A binder to this site on the epsilon subunit of F0F1 ATP synthase from Bdellovibrionales has to cover a stretch of β-strands and loops where oily and charged side chains lie close together. Burying nonpolar surface pays only if the shapes match, and burying a charge is costly unless it finds a partner. The binder here is a nanobody that meets the site with its three complementarity-determining regions (CDRs). Nothing was measured: every structure and effect described comes from a predictive model.

Target sequence: MQLSLISPDKLVFNNKAVSSIAVVSTEGCLQVLKGHAPLLTTLGKGALKFYDINKKAFSSYFVEGGYLEVSPQGNVLILAETLKD

Starting nanobody: QVQLVESGGGLVQPGGSLRLSCAASGSVSKINSMGWYRQAPGKQRELVAHIIANVWIKYADSVKGRFTISRDNAKNTVYLQMNSLKPEDTAVYYCNEASISSLLKRLRGRPGYESWGQGTQVTVSS

Computed backbone of the complex, before any changes:
Amino acid sequence: MQLSLISPDKLVFNNKAVSSIAVVSTEGCLQVLKGHAPLLTTLGKGALKFYDINKKAFSSYFVEGGYLEVSPQGNVLILAETLKD
Amino acid sequence: QVQLVESGGGLVQPGGSLRLSCAASGSVSKINSMGWYRQAPGKQRELVAHIIANVWIKYADSVKGRFTISRDNAKNTVYLQMNSLKPEDTAVYYCNEASISSLLKRLRGRPGYESWGQGTQVTVSS
């Protein structure tokens, strides 16, 4: 599963190999794993956490507003309106 | 401000191909969305394809497998290769550019600043 993270001023990363993504949507907490159905949702305020396969470690950002899309191919896009390390 | 210049429209027979180009100039954001929308007479403007930050591509279901969007970042130019054209593809095609902030506003149903070209006519007719 690959994750791309974009903020208004930069491409934070593209096609990062991840095994899990946890984020706060406007509808509540959301976890995306391999095989997740296609999804479009807006993001609220909260932590973005994901397991980086190459680093073998979790990484975390704080997101305030945004958009999440899971493609039919299972790739994930996050557009973050506000993004903090 | 961003200025968009479209080219490549025209008249083509069903099954034919066209390649649209859109060059952006002016205060183009380093990270943005560029793409193509179309509007047929009596219909609402609809997304055809867009590229977000040169990494995320989305197509309307009606054009998947027939149209290909690509982008030359050095020239701030986006292309739409349209193959296997059908009469249903007849429309005015508009180039669009938006910052990530504006795109997020639009995705949530709110107005945001974005730039539009004047449109180029594509007509698919025998």

Residues are numbered sequentially along each chain, without an antibody numbering scheme. Substitutions are always in the binder, and each mutant is built on and compared with the best design so far, initially the starting nanobody.

## Mutant 1: V55R

V55, in CDR2, rests against target L11 and N14. With arginine there, the nanobody is expected to be a much weaker binder and has no reliable modelled pose. A long, charged side chain probably cannot occupy the small, partly nonpolar spot that suits valine.

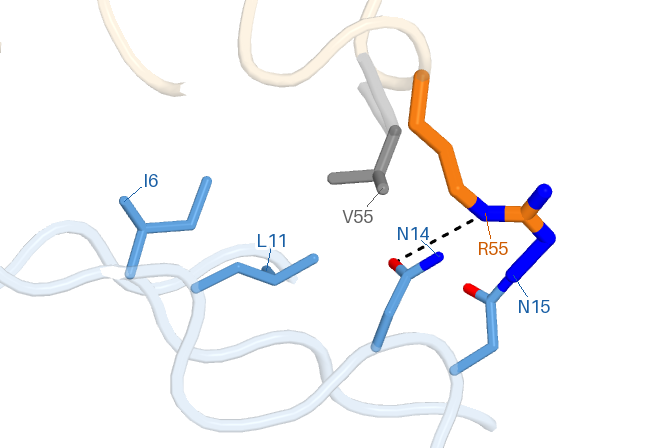
V55R near target I6, L11, N14 and N15, with the old side chain gray, the new one orange and target residues blue. Throughout, dashed lines are the polar contacts of just the one model drawn; a bond that most other predictions lack is treated as absent in the text.

## Mutant 2: L107H, R108K

In CDR3, L107 lies against target Y67, while R108 touches target T42 and forms a salt bridge with E81. Much weaker binding is expected of the double mutant, which the model cannot place with confidence. Lysine preserves the charge, so the more polar histidine is the likelier culprit, though neither is tested alone.

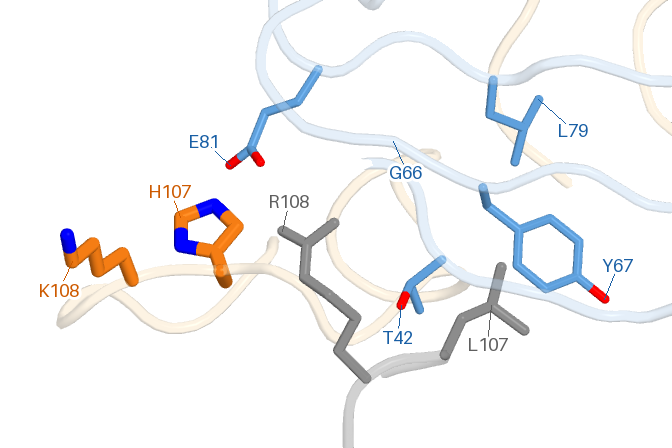
L107H and R108K, laid onto the earlier design's pose, with target T42, Y67 and E81.

## Mutant 3: S101I

S101, in CDR3, only grazes target P8. The isoleucine mutant is expected to bind about as well, and is not kept. The larger side chain reaches both P8 and E81 of the target, but these added contacts bring no evident gain.

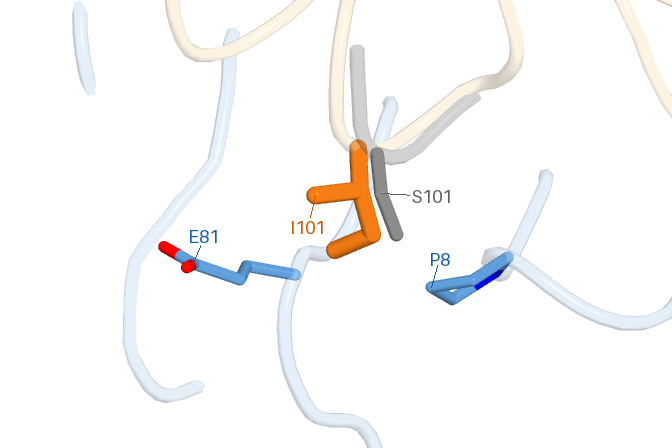
S101I beside target P8 and E81.

## Mutant 4: L104I, R108K

L104, in CDR3, covers target G66, Y67, L79 and E81, and R108 meets target T42 and E81. This mutant is expected to be a stronger binder and becomes the best design so far. I104 trades target Y67 for A80, while K108 retains the T42 contact and the salt bridge. Isoleucine's branching may fit the strands more closely, but either substitution could be responsible.

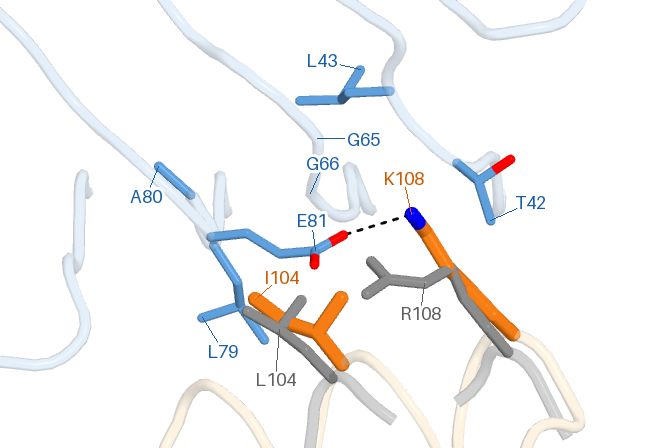
L104I and R108K with target T42, G66, L79, A80 and E81.

## Mutant 5: I100L

I100, in CDR3, sits on target I6, S7 and P8. Its isomer leucine gives what is expected to be a weaker binder. L100 keeps those contacts and adds target L79, but the binder's L103 loses its hold on that same residue. Moving the branch point may disturb the packing of a neighbor.

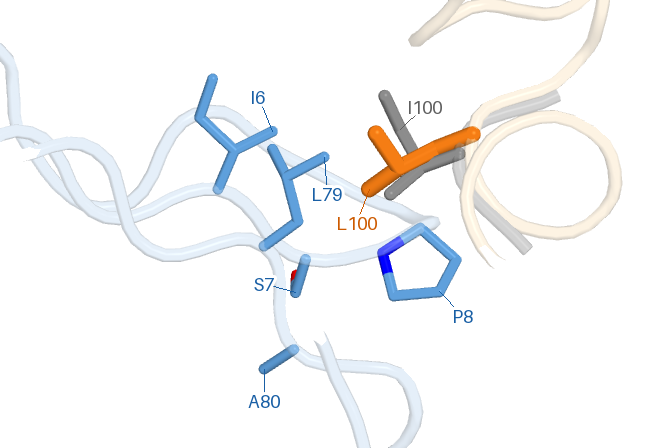
I100L among target I6, S7, P8 and L79.

## Mutant 6: I31L, I52Y, W56Y

I31, in CDR1, now touches target D9 and K10. In CDR2, I52 meets target L79, and W56 spreads over target E69, S71, N75, V76 and L77. The expected result is a far weaker binder. L31 adds target L11 and Y52 adds L77, but Y56 reaches only S4 and L77. Losing tryptophan's broad ring is a plausible cause, although the other substitutions may contribute.

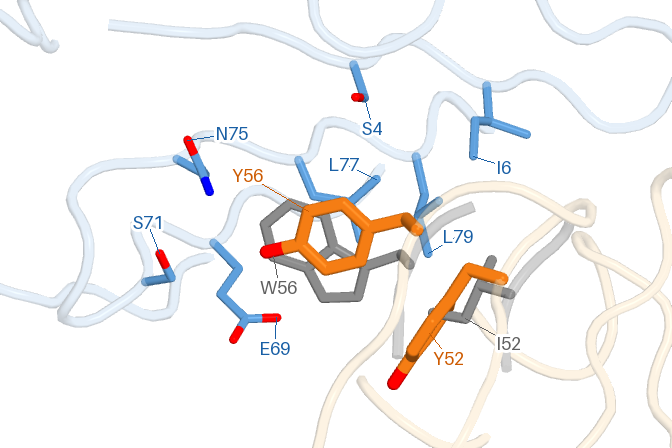
W56Y and I52Y with target S4, E69, S71, N75, L77 and L79.

## Mutant 7: I52L, I104V, L107Q

I52 contacts target L79, I104 covers target G66, L79, A80 and E81, and L107 leans on target Y67. Together the substitutions are expected to weaken binding greatly. L52 adds target I6 and Q107 stays on Y67, but V104 retains only G66 and E81. A smaller side chain at 104 and a polar one at 107 probably both reduce nonpolar burial.

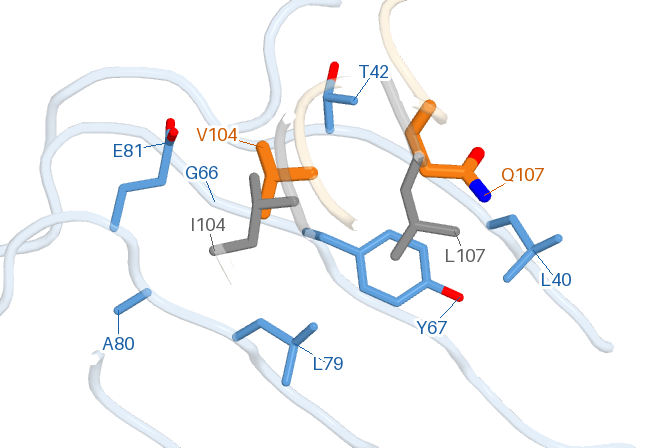
I104V and L107Q near target G66, Y67, L79, A80 and E81.

## Mutant 8: K58D, S101G, L103N

K58, in CDR2, forms a salt bridge with target E69. In CDR3, S101 brushes target P8 and L103 rests on target L79. A much weaker binder is expected, and no dependable pose emerges. The mutant reverses a charge, may loosen the loop with glycine and makes an oily contact polar, and these effects cannot be separated.

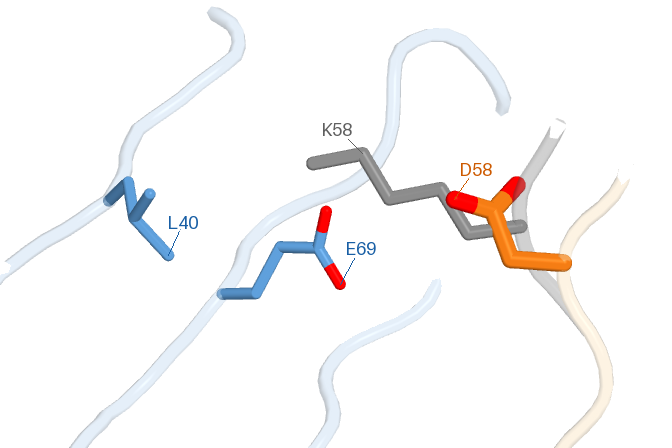
K58D beside target L40 and E69.

## Mutant 9: K30S, S33V, I104L

K30 and S33, in CDR1, make no lasting contact with the target, whereas I104 sits on target G66, L79, A80 and E81. Expected binding is essentially unchanged, and the mutant is set aside. Positions 30 and 33 still make no steady contact. L104 loses target A80, while the binder's A53 and I100 lose target I6 and S7, respectively. Leucine seems acceptable at 104, at least in this company, so isoleucine's share in the gain of mutant 4 remains uncertain.

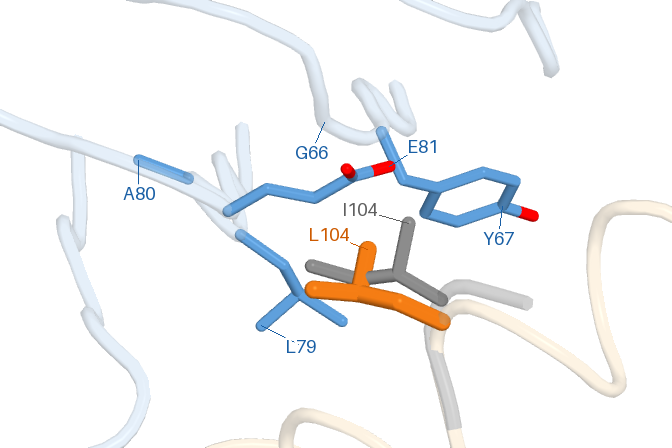
I104L with target G66, L79, A80 and E81.

## Mutant 10: I31T, L107V

I31 lies against target D9 and K10, and L107 against target Y67. This pair is expected to make a weaker binder. T31 touches target I6, P8 and K10 and hydrogen-bonds to the P8 backbone, while V107 meets target T42 and Y67. Meanwhile the binder's I100 shifts from target P8 to L79. The new hydrogen bond may not repay that shift and the loss of nonpolar bulk.

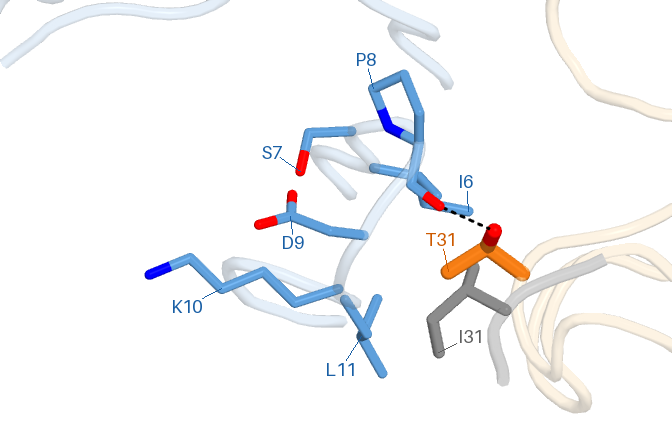
I31T near target I6, P8, D9 and K10.

## Mutant 11: I104D

I104 covers target G66, L79, A80 and E81. With aspartate in its place, the nanobody is expected to be a far weaker binder, and its position on the target becomes uncertain. A carboxylate here would probably shed water against L79 while facing the like charge of E81.

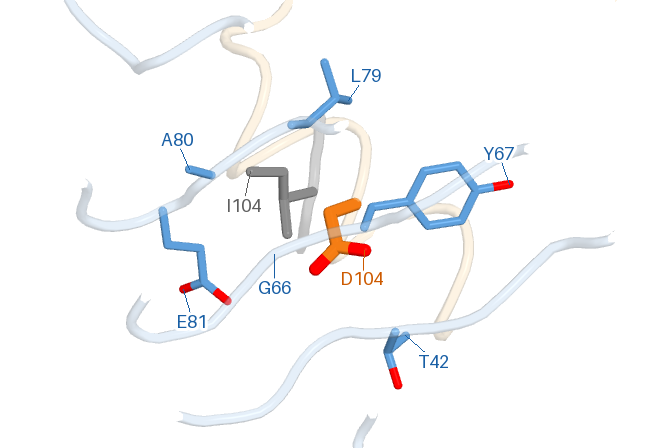
I104D, laid onto the earlier design's pose, with target G66, L79, A80 and E81.

## Mutant 12: I52R, A53T, L107I

I52 touches target L79, its CDR2 neighbor A53 touches target I6, and L107 touches target Y67. Expected binding falls sharply, and the model finds no convincing pose. Arginine brings a charge to a nonpolar contact and threonine may crowd I6, but no single cause is established.

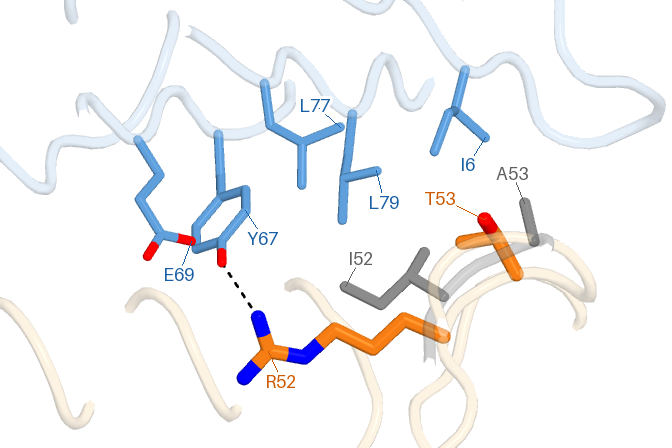
I52R and A53T near target I6, L77 and L79.

## Mutant 13: I31V, K58R, L103N

I31 meets target D9 and K10, K58 pairs with target E69, and L103 lies on target L79. The mutant is expected to be a much weaker binder. V31 touches target I6 and K10, R58 merely skims L40, Y67 and E69, and N103 loses steady contact. The binder's W56 gains a hydrogen bond to target E69, and contacts shift at its A53 and I100. Both mutants carrying L103N fare badly, suggesting that target L79 needs a nonpolar partner there.

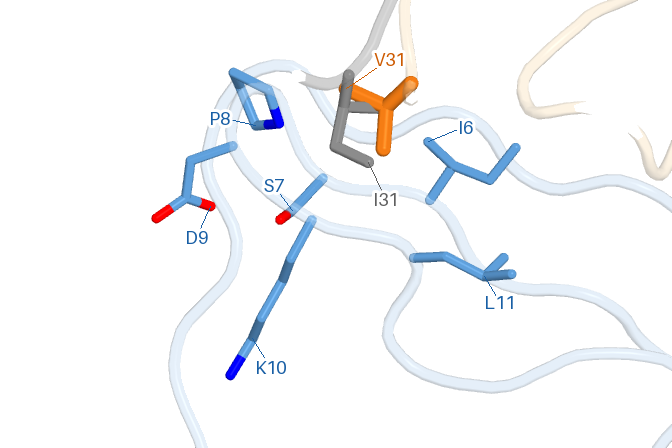
I31V with target I6, D9 and K10.

## Mutant 14: I31F, I104Y, L107I

I31 contacts target D9 and K10, I104 the target patch around G66 and L79, and L107 target Y67. These substitutions are expected to give a far weaker binder, with no trustworthy pose. The aromatic rings may be too bulky for spaces that isoleucine filled, though L107I could also play a part.

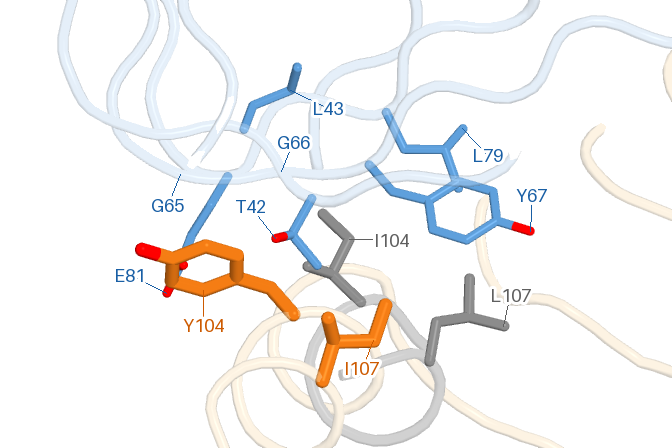
I104Y and L107I near target G66, Y67, L79 and E81.

## Mutant 15: I104V

Valine removes one carbon from I104, which touches target G66, L79, A80 and E81. A weaker binder is expected. V104 exchanges target A80 for Y67, and the binder's I100 gains target L79. Since leucine also misses A80 yet seems tolerated, valine's smaller volume is the likelier explanation.

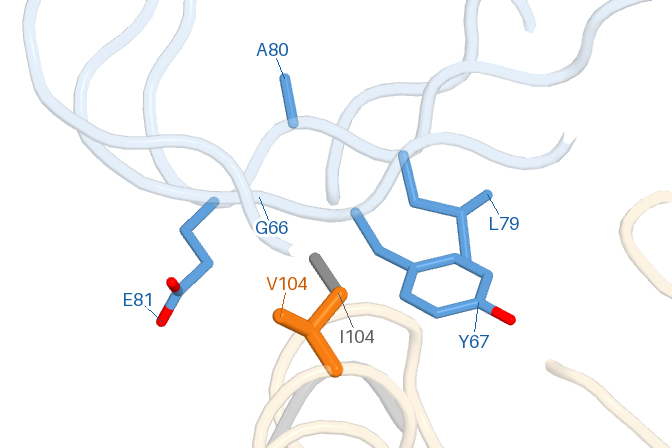
I104V among target G66, Y67, L79, A80 and E81.

## Mutant 16: K58E

Glutamate reverses the charge of K58, the salt-bridge partner of target E69. The mutant is expected to be a stronger binder and takes over as the best design so far. E58 lies close to E69, where repulsion would normally be a penalty, so the contacts do not explain the gain. The salt bridge appears dispensable, which also cautions against blaming K58D for the outcome of mutant 8.

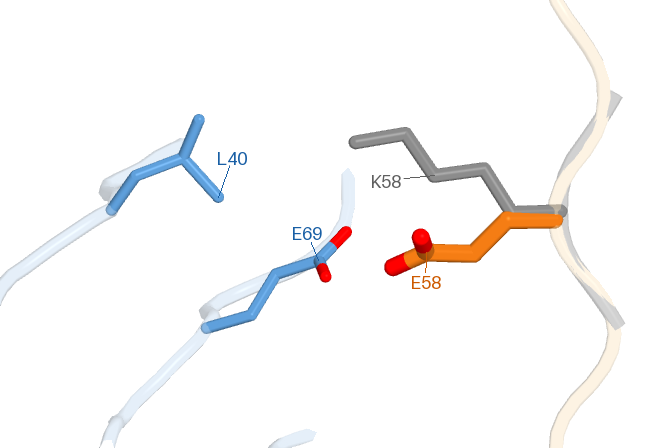
K58E beside target L40 and E69.

## Mutant 17: N54G, S101I, R110E

N54 in CDR2 and R110 in CDR3 have no steady target contacts, and S101 only just reaches target P8. Stronger binding is expected, making this the best design so far. I101 settles against target P8 and E81, while G54 and E110 still lack steady contacts. S101I alone made no clear difference in mutant 3, so the gain may come from loop shape, overall charge or the combination.

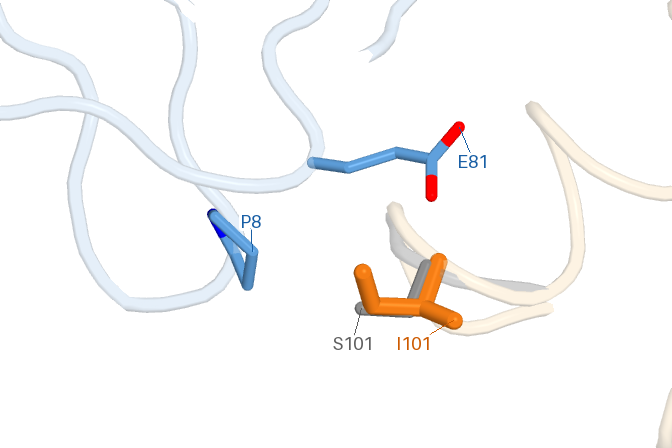
S101I with target P8 and E81.

## Mutant 18: W56Y, I104F

W56 now spans target S71, N75, V76 and L77, and I104 covers target G66, L79, A80 and E81. The double mutant is expected to be a much weaker binder. Y56 again reaches only target S4 and L77, while F104 gains Y67 but loses L79 and A80. Both rings probably fit less well than the side chains they replace.

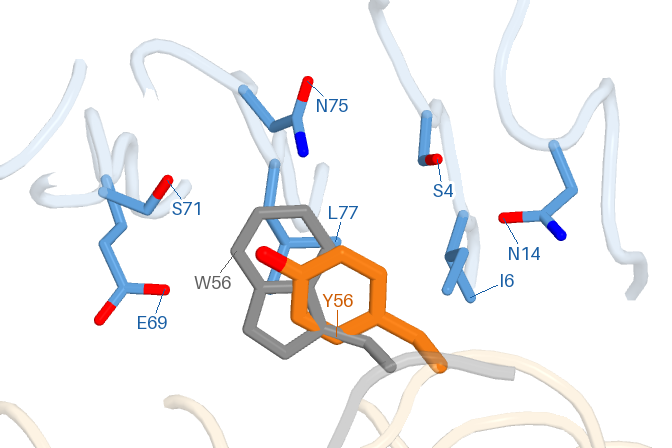
W56Y near target S4, S71, N75 and L77.

## What the target wants

The best design overall is mutant 17, which carries N54G, K58E, S101I, L104I, R108K and R110E. It has a confidently modelled interface and is expected to be a much stronger binder than the starting nanobody.

Final sequence: QVQLVESGGGLVQPGGSLRLSCAASGSVSKINSMGWYRQAPGKQRELVAHIIAGVWIEYADSVKGRFTISRDNAKNTVYLQMNSLKPEDTAVYYCNEASIISLIKRLKGEPGYESWGQGTQVTVSS

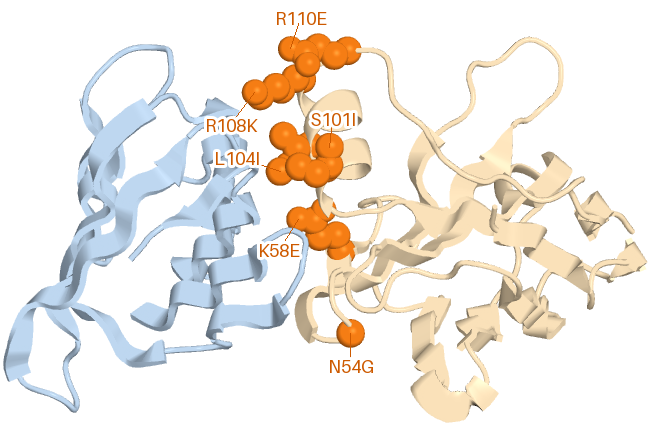
The final complex, with the target pale blue, the binder pale orange and side chains that differ from the start as orange spheres.

The predictions favor a closely fitted aliphatic surface on CDR3: isoleucine at 100 against target I6, S7 and P8, leucine at 103 against target L79, isoleucine or perhaps leucine at 104 over target G66 and L79, and leucine at 107 against target Y67. Beside these, K108 keeps a salt bridge with target E81.

In CDR2 they favor valine at 55 against target L11 and N14, and tryptophan at 56 across the target strands bearing S71 and L77. I31, I52 and A53 are best retained, although, like L103, L107 and W56, they were changed only in combinations. Glutamate is preferred to lysine at 58 for reasons the contacts leave open, and G54, I101 and E110 are supported only as a group.

The predictions argue against charged or polar residues at the nonpolar contacts, a smaller ring at 56, and either valine or an aromatic ring at 104. Even swapping isoleucine for leucine at 100 is predicted to cost affinity, so shape appears to matter here as well as hydrophobicity.